Side-chain replacements in a minibinder for deglycase PfpI

The target is deglycase PfpI: MKILFLSANEFEDVELIYPYHRLKEEGHEVYIASFEKGVITGKHGYSVKVDLTFDEVNPDEFDALVLPGGRAPERVRLNEKAVEIARKMFTEGKPVATICHGPQILISAGVLKGRKGTSYIGIRDDMINAGVEWIDREVVVDGNWVSSRHPGDLYAWMREFVKLLK

The starting binder is: GYEDFYVDVDSLTEDEIREIARYAHEDYGADYAIVRDLEGNFLYYFLYEYERDGYYRFFVYDVQLEESFYIRVEVQ

Predicted structure:
């Protein structure tokens, strides 16, 4: 499968590193999209190459979506193209994995009403106000949506997300 | 939480990796750890996955080689 990451500067380093390598280990192709070509740098200083800009993404070419956390989602959610990519892939029923603050992008897409999920505890009220039944578990699976809370959940998060990928 | 470690070498032996990973998890309860050289360059990320059968399993990312692998560490 072709798997798309939407991220930006100040991502939570391991919330990008772990799924990136775990999904490649499963034989998937992994692509990182951001505002500009070059590199993005995480909260702890790890830099990763950007494969394409948000404007270059055609969501029909990708099979699944991963939204790492950190401070990056509050930047990504301000980009109309990035939000539209996430909205389209989520509403079409493609597998979507979110962790920590990653759901902020889906909140901006307006697609979470009536869904079950989790997030970083600090945005629980935002999730509830977006219509989510918020559940405090290391991983929540709701159809195409697999969500987790923080780096302590990374193993469970990818264990369940990989099951949605053939 | 996480822990940040500084070492005065360019790389760690497998035993050193195991010791740091166990120490970060058992002593600090860390979800992950970052290891740097004395200049602040990244060497490794360690991520705790689970405990099973008396062992911890960690994901390890070697930043300089851009390779990942897994280690098992005895619970003490």
């Amino acid at each position: 499968m072709k798997i798309l990451f939407l991220s930006a500067n100040e991502f939570e380093d391991v919330e990008l590193i772990y799924p990136y390598h775990r999904l490649k280990e499963e034989g998937h192709e992994v692509y990182i999209a951001s505002f500009e070509k070059g590199v993005i740098t995480g909260k702890h200083g790890y830099s990763v190459k950007v494969d394409l800009t948000f404007d270059e993404v055609n969501p029909d070419e990708f099979d699944a979506l991963v939204l790492p956390g950190g401070r990056a989602p509050e930047r990504v959610r301000l980009n109309e193209k990035a939000v539209e990519i996430a909205r389209k892939m989520f509403t079409e029923g493609k597998p979507v994995a979110t962790i920590c603050h990653g759901p902020q992008i889906l909140i901006s897409a307006g697609v979470l009403k009536g869904r079950k999920g989790t997030s970083y505890i600090g945005i629980r009220d935002d999730m509830i106000n977006a219509g989510v039944e918020w559940i405090d578990r290391e991983v929540v699976v709701d159809g195409n949506w697999v969500s987790s809370r923080h780096p302590g959940d990374l193993y469970a998060w990818m264990r369940e997300f990989v099951k949605l990928l053939k | 939480g996480y822990e940040d470690f500084y070492v005065d070498v360019d790389s760690l032996t497998e035993d050193e990796i195991r010791e740091i990973a166990r120490y970060a998890h058992e002593d600090y309860g860390a979800d992950y750890a970052i290891v740097r050289d004395l200049e602040g360059n990244f060497l490794y990320y360690f991520l705790y996955e689970y405990e099973r059968d008396g062992y911890y399993r960690f994901f390890v990312y070697d930043v300089q080689l851009e390779e990942s692998f897994y280690i098992r560490v005895e619970v003490q």

All structures here are computed models, and the binding outcomes are predicted from them, not measured.

1. What does L47V+E49Y do to the starting binder? Its L47 rests against target V14, Y18 and L154, while E49, on the same strand, hydrogen-bonds to target Y18 and touches Y155. The variant is a far poorer predicted binder, so the start remains the incumbent. Y49 keeps the glutamate's contacts, but V47 reaches only target L154, and binder F59 and Y61 lose interactions too. The shorter valine may underfill a hydrophobic patch, though either replacement could be responsible.

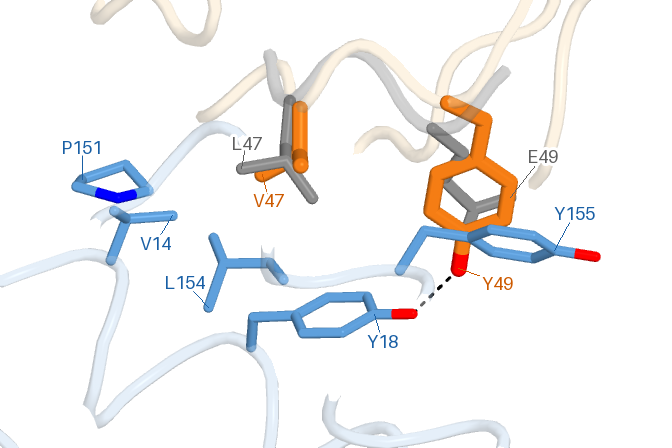
L47V+E49Y, with old side chains in gray, new ones in orange, and target V14, Y18, P151, L154 and Y155 in blue. Throughout, dashed lines are the polar contacts of just the one model drawn; the description keeps to bonds found in a majority of the models.

2. How does F42V+L47F fare? Binder F42 lies in a loop against target H44, G45 and Y46, and L47 covers target V14, Y18 and L154. By the score, the pair is far inferior and is dropped. V42 makes no lasting contact, and F47 meets only target Y18. The ring may fit poorly in leucine's place, but its effect cannot be separated from the loop change.

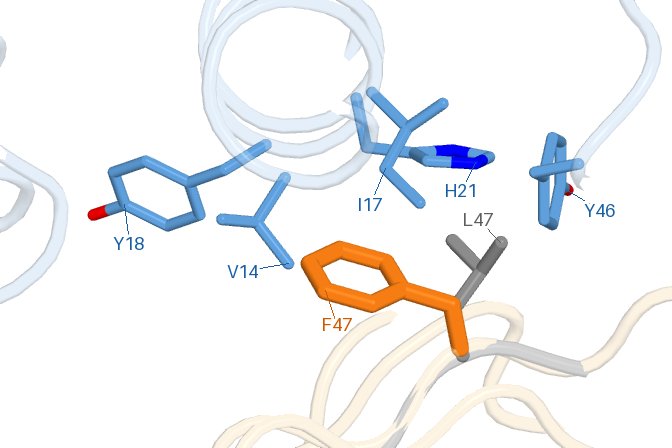
L47F near target V14, I17 and Y18, with the old binder superimposed on the new pose.

3. What follows from Y70V? Binder Y70, on the fifth strand, lies against target E25 and hydrogen-bonds to it. The result is a poorer predicted binder, and the incumbent stays. Valine has no steady contact with the target, probably because it is too short to reach this helix.

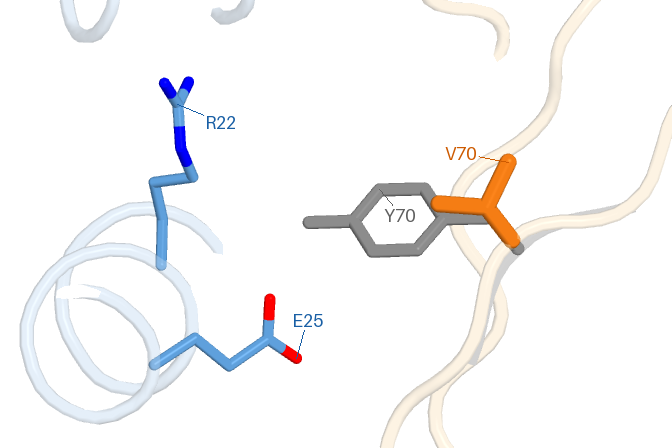
Y70V beside target R22 and E25.

4. What about F46I+S68H? Binder F46 has no steady target contact, and S68, on the fifth strand, only grazes target H21. This variant is a better predicted binder and becomes the incumbent. I46 also stays out of contact, while H68 settles against target H21 and hydrogen-bonds to E25. Histidine's longer reach plausibly helps, although an indirect contribution from I46 cannot be excluded.

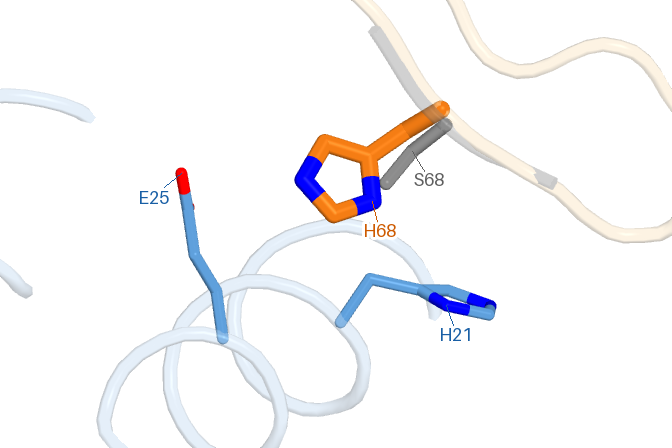
S68H beside target H21 and E25.

5. How does Y45E+E49L compare? Binder Y45, on the third strand, hydrogen-bonds to target D13 and contacts V14, I17 and Y46. Binder E49 bonds to target Y18 and touches Y155. The variant is far inferior by the score and is set aside. It has no reliable modeled placement, so its contacts are unknown. Losing a ring and putting a negative charge near target D13 is a plausible cause, but this trial does not isolate it.

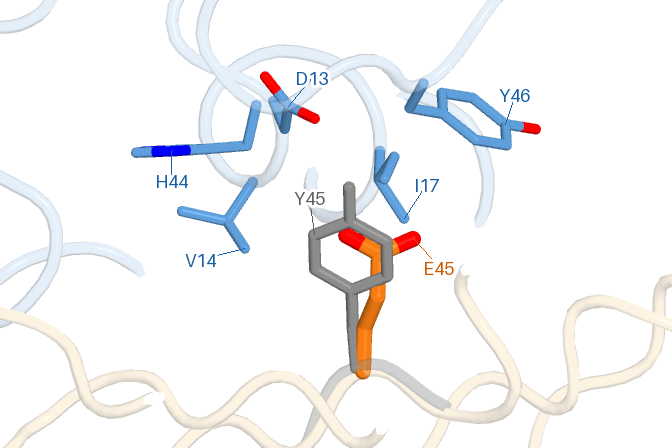
Y45E near target D13, V14, I17 and Y46, with the variant superimposed on the earlier design's pose.

6. What is the effect of R52E+Y61F? Binder R52 just brushes target Y155. Y61, on the binder's fourth strand, lies against target I17, H21 and Y46 and hydrogen-bonds to the last. Predicted binding is about the same, and neither replacement is kept. E52 makes no steady contact, while F61 retains the packing without the bond, suggesting that the hydroxyl adds little.

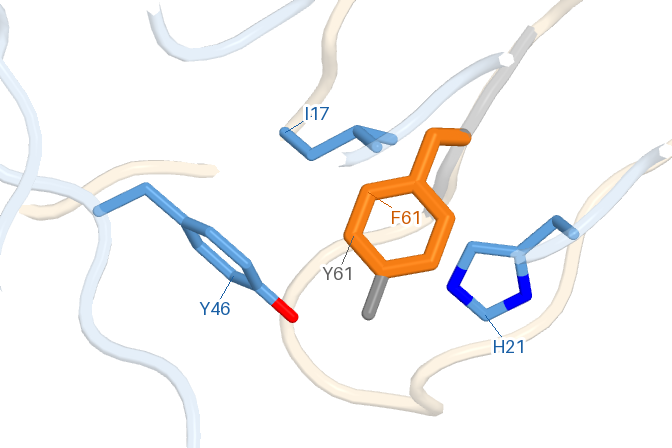
Y61F among target I17, H21 and Y46.

7. What happens with F42P? The binder's loop phenylalanine contacts target H44, G45 and Y46. The proline variant is superior by the score and becomes the incumbent, carrying F46I+S68H along. P42 touches only target G45, but binder Y2 gains a hydrogen bond to target H44, and binder F59 gains contact with target I17. Proline restricts the backbone and may hold the loop in a shape that seats other residues better.

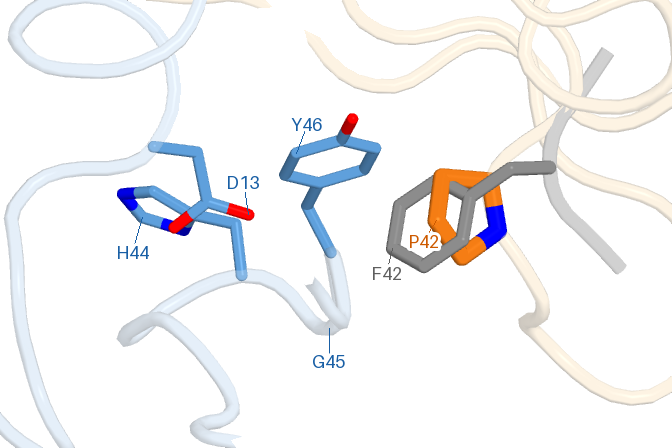
F42P near target D13, H44, G45 and Y46.

8. What does Y61F do alone? Binder Y61 still contacts target I17, H21 and Y46, with a hydrogen bond to Y46. The variant is about level by the score, so the incumbent stands. Phenylalanine keeps the same neighbors, again implying that packing matters more here than the bond.

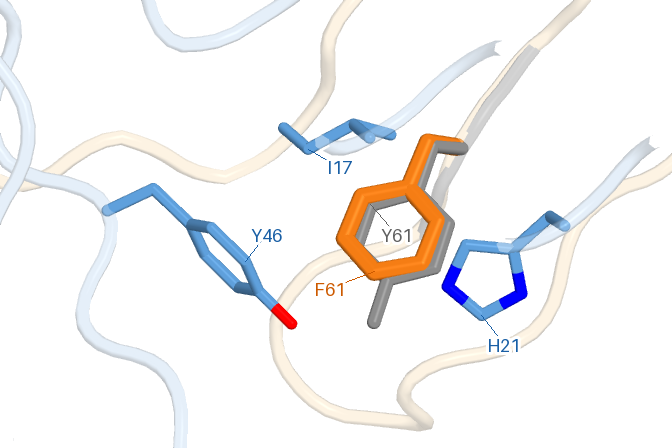
Y61F with target I17, H21 and Y46.

9. Where does Y45F+Y61L land? These binder tyrosines both touch target I17 and Y46, and they hydrogen-bond to target D13 and Y46, respectively. It is neither a better nor a poorer predicted binder and is not adopted. Both new side chains preserve the packing without those bonds. Binder H68 gains a hydrogen bond to target H21, while binder Y2 loses its bond to target H44. Position 61 apparently accepts a sizable hydrophobic group without a ring.

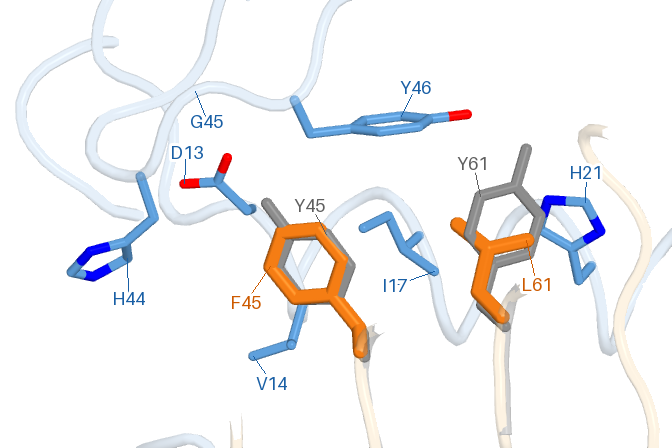
Y45F+Y61L near target D13, V14, I17, H21 and Y46.

10. And Y45F+Y61F? Binder Y45 covers target D13, V14, I17 and Y46, and binder Y61 covers target I17, H21 and Y46. Predicted binding hardly moves, leaving the incumbent in place. The rings keep their neighbors, and F45 also touches target H44. The hydroxyl bonds disappear, as does the bond from binder Y2 to target H44, so packing seems sufficient at both replaced positions.

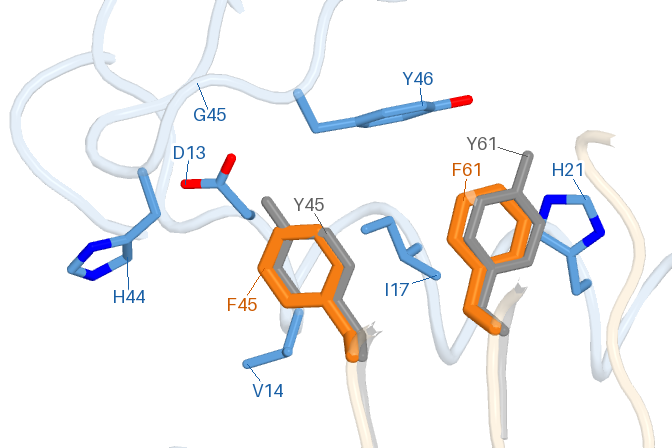
Y45F+Y61F near target D13, I17, H21, H44 and Y46.

11. What comes of H68T? Binder H68 leans on target H21 and hydrogen-bonds to E25. By the score the designs are roughly tied, and histidine is retained. Threonine still touches target H21 but forms no bond to E25, suggesting that this bond is dispensable.

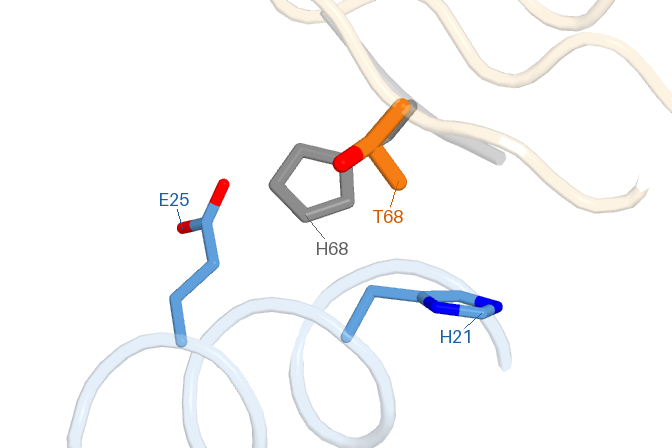
H68T beside target H21 and E25.

12. How does Y50H+Y70F perform? Binder Y50 touches target Y155, and binder Y70 both touches and hydrogen-bonds to target E25. The variant is a comparable predicted binder and is not carried forward. H50 and F70 keep their respective partners, without the bond to target E25. Set beside Y70V, this suggests that the ring's reach matters more than its hydroxyl, although binder H68 now also bonds to that glutamate.

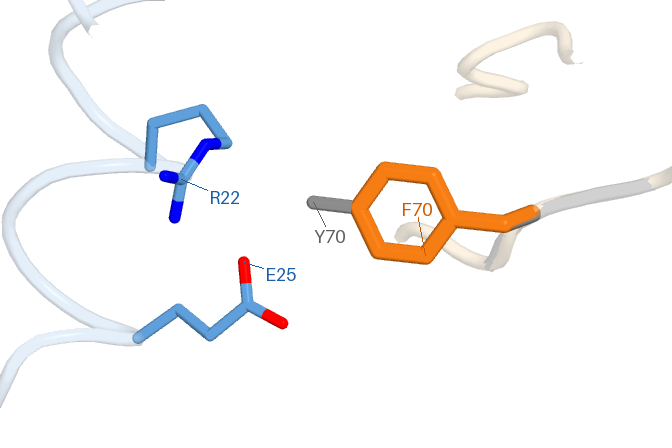
Y70F beside target R22 and E25.

13. What does Y45F do by itself? Binder Y45 bonds to target D13 and sits against V14, I17 and Y46. The outcome is essentially unchanged by the score, and tyrosine stays. F45 holds the packing, though the bond to target D13 and binder Y2's bond to target H44 are lost. The ring appears to be the useful part.

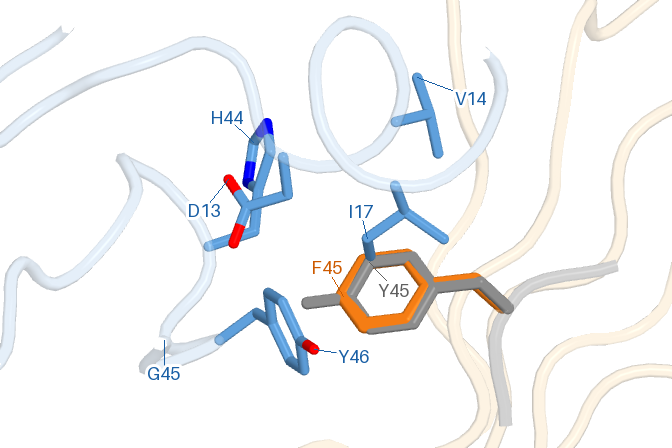
Y45F among target D13, V14, I17 and Y46.

14. What about E49L on its own? Binder E49 contacts target Y18 and Y155, hydrogen-bonding to the former. Predicted binding is much the same, so the incumbent remains. Leucine lies against both tyrosines without the bond, and binder V63 loses touch with target Y46. This tolerance points to Y45E as the likely problem in trial 5, though that variant also lacks F42P.

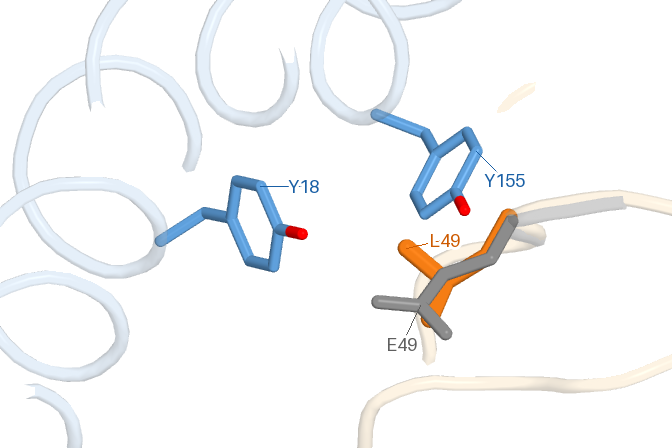
E49L beside target Y18 and Y155.

15. How does Y32H+V63F turn out? Binder Y32, on the second strand, hydrogen-bonds to target E12 and H44 and touches V14 and P151. V63, in a binder loop, meets target Y46. This is a much poorer predicted binder and is discarded. H32 keeps the packing but loses the bonds, while F63 still meets target Y46. Binder Y2 and Y45 also lose their hydrogen bonds, and P42 leaves target G45. Histidine may be too short to bridge the polar partners, or the bulkier F63 may shift the binder.

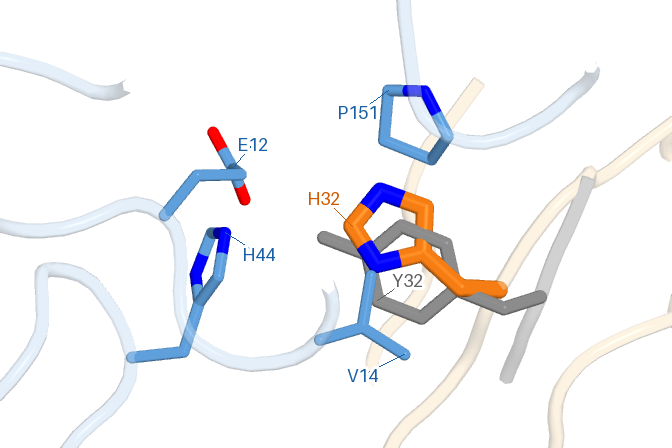
Y32H among target E12, V14, H44 and P151.

16. What results from Y61F+R72E? Binder Y61 contacts target I17, H21 and Y46 and bonds to the last, whereas binder R72 has no steady target partner. The variant is on a par with the incumbent by the score and is not kept. F61 again preserves the packing without the bond. E72 stays off the interface, which probably explains why reversing its charge matters little.

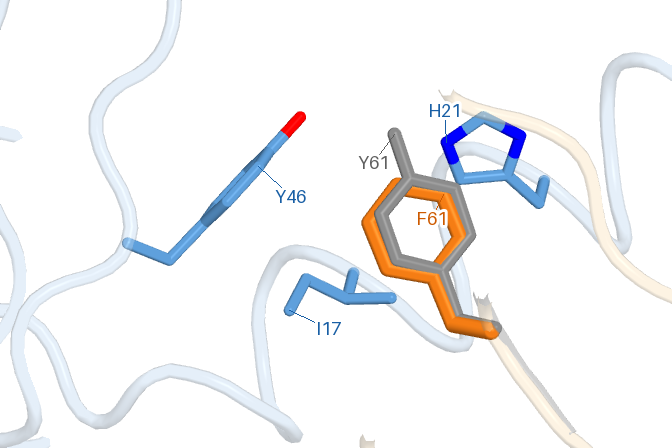
Y61F next to target I17, H21 and Y46.

The best design carries F42P+F46I+S68H and is a far better predicted binder than the start: GYEDFYVDVDSLTEDEIREIARYAHEDYGADYAIVRDLEGNPLYYILYEYERDGYYRFFVYDVQLEEHFYIRVEVQ

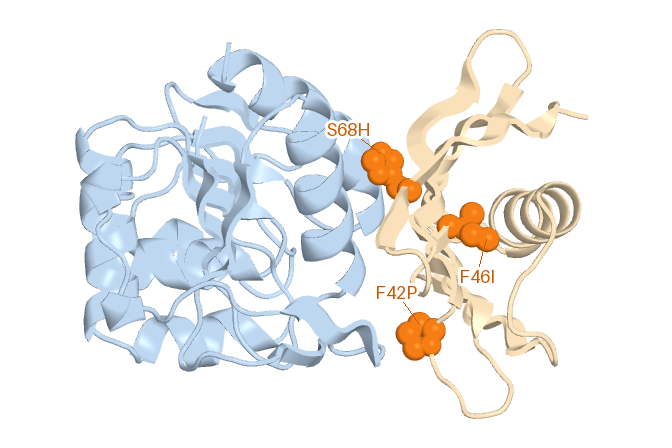
The whole final complex, with the target in pale blue, the binder in pale orange, and the side chains that differ from the start as orange spheres.

The predictions favor a binder whose strands cover target V14, I17, Y18, H21 and Y46 with well-fitted hydrophobic side chains. On the binder, that means an aromatic ring at 45, probably leucine at 47, and tyrosine, phenylalanine or leucine at 61. Toward target H21 and E25, they favor histidine or threonine at binder position 68 and a ring at 70. Proline is preferred at binder position 42, beside target G45, and binder Y32 is worth keeping for its modeled bonds to target E12 and H44. Binder positions 49 and 50 tolerate leucine and histidine, respectively, and the hydroxyls at 45, 61 and 70 appear optional.

The predictions disfavor shortening binder position 70 to valine and, most likely, placing an acid at 45 next to target D13. Valine or phenylalanine at binder position 47, histidine at 32 and phenylalanine at 63 also call for caution, though each appears only alongside another replacement.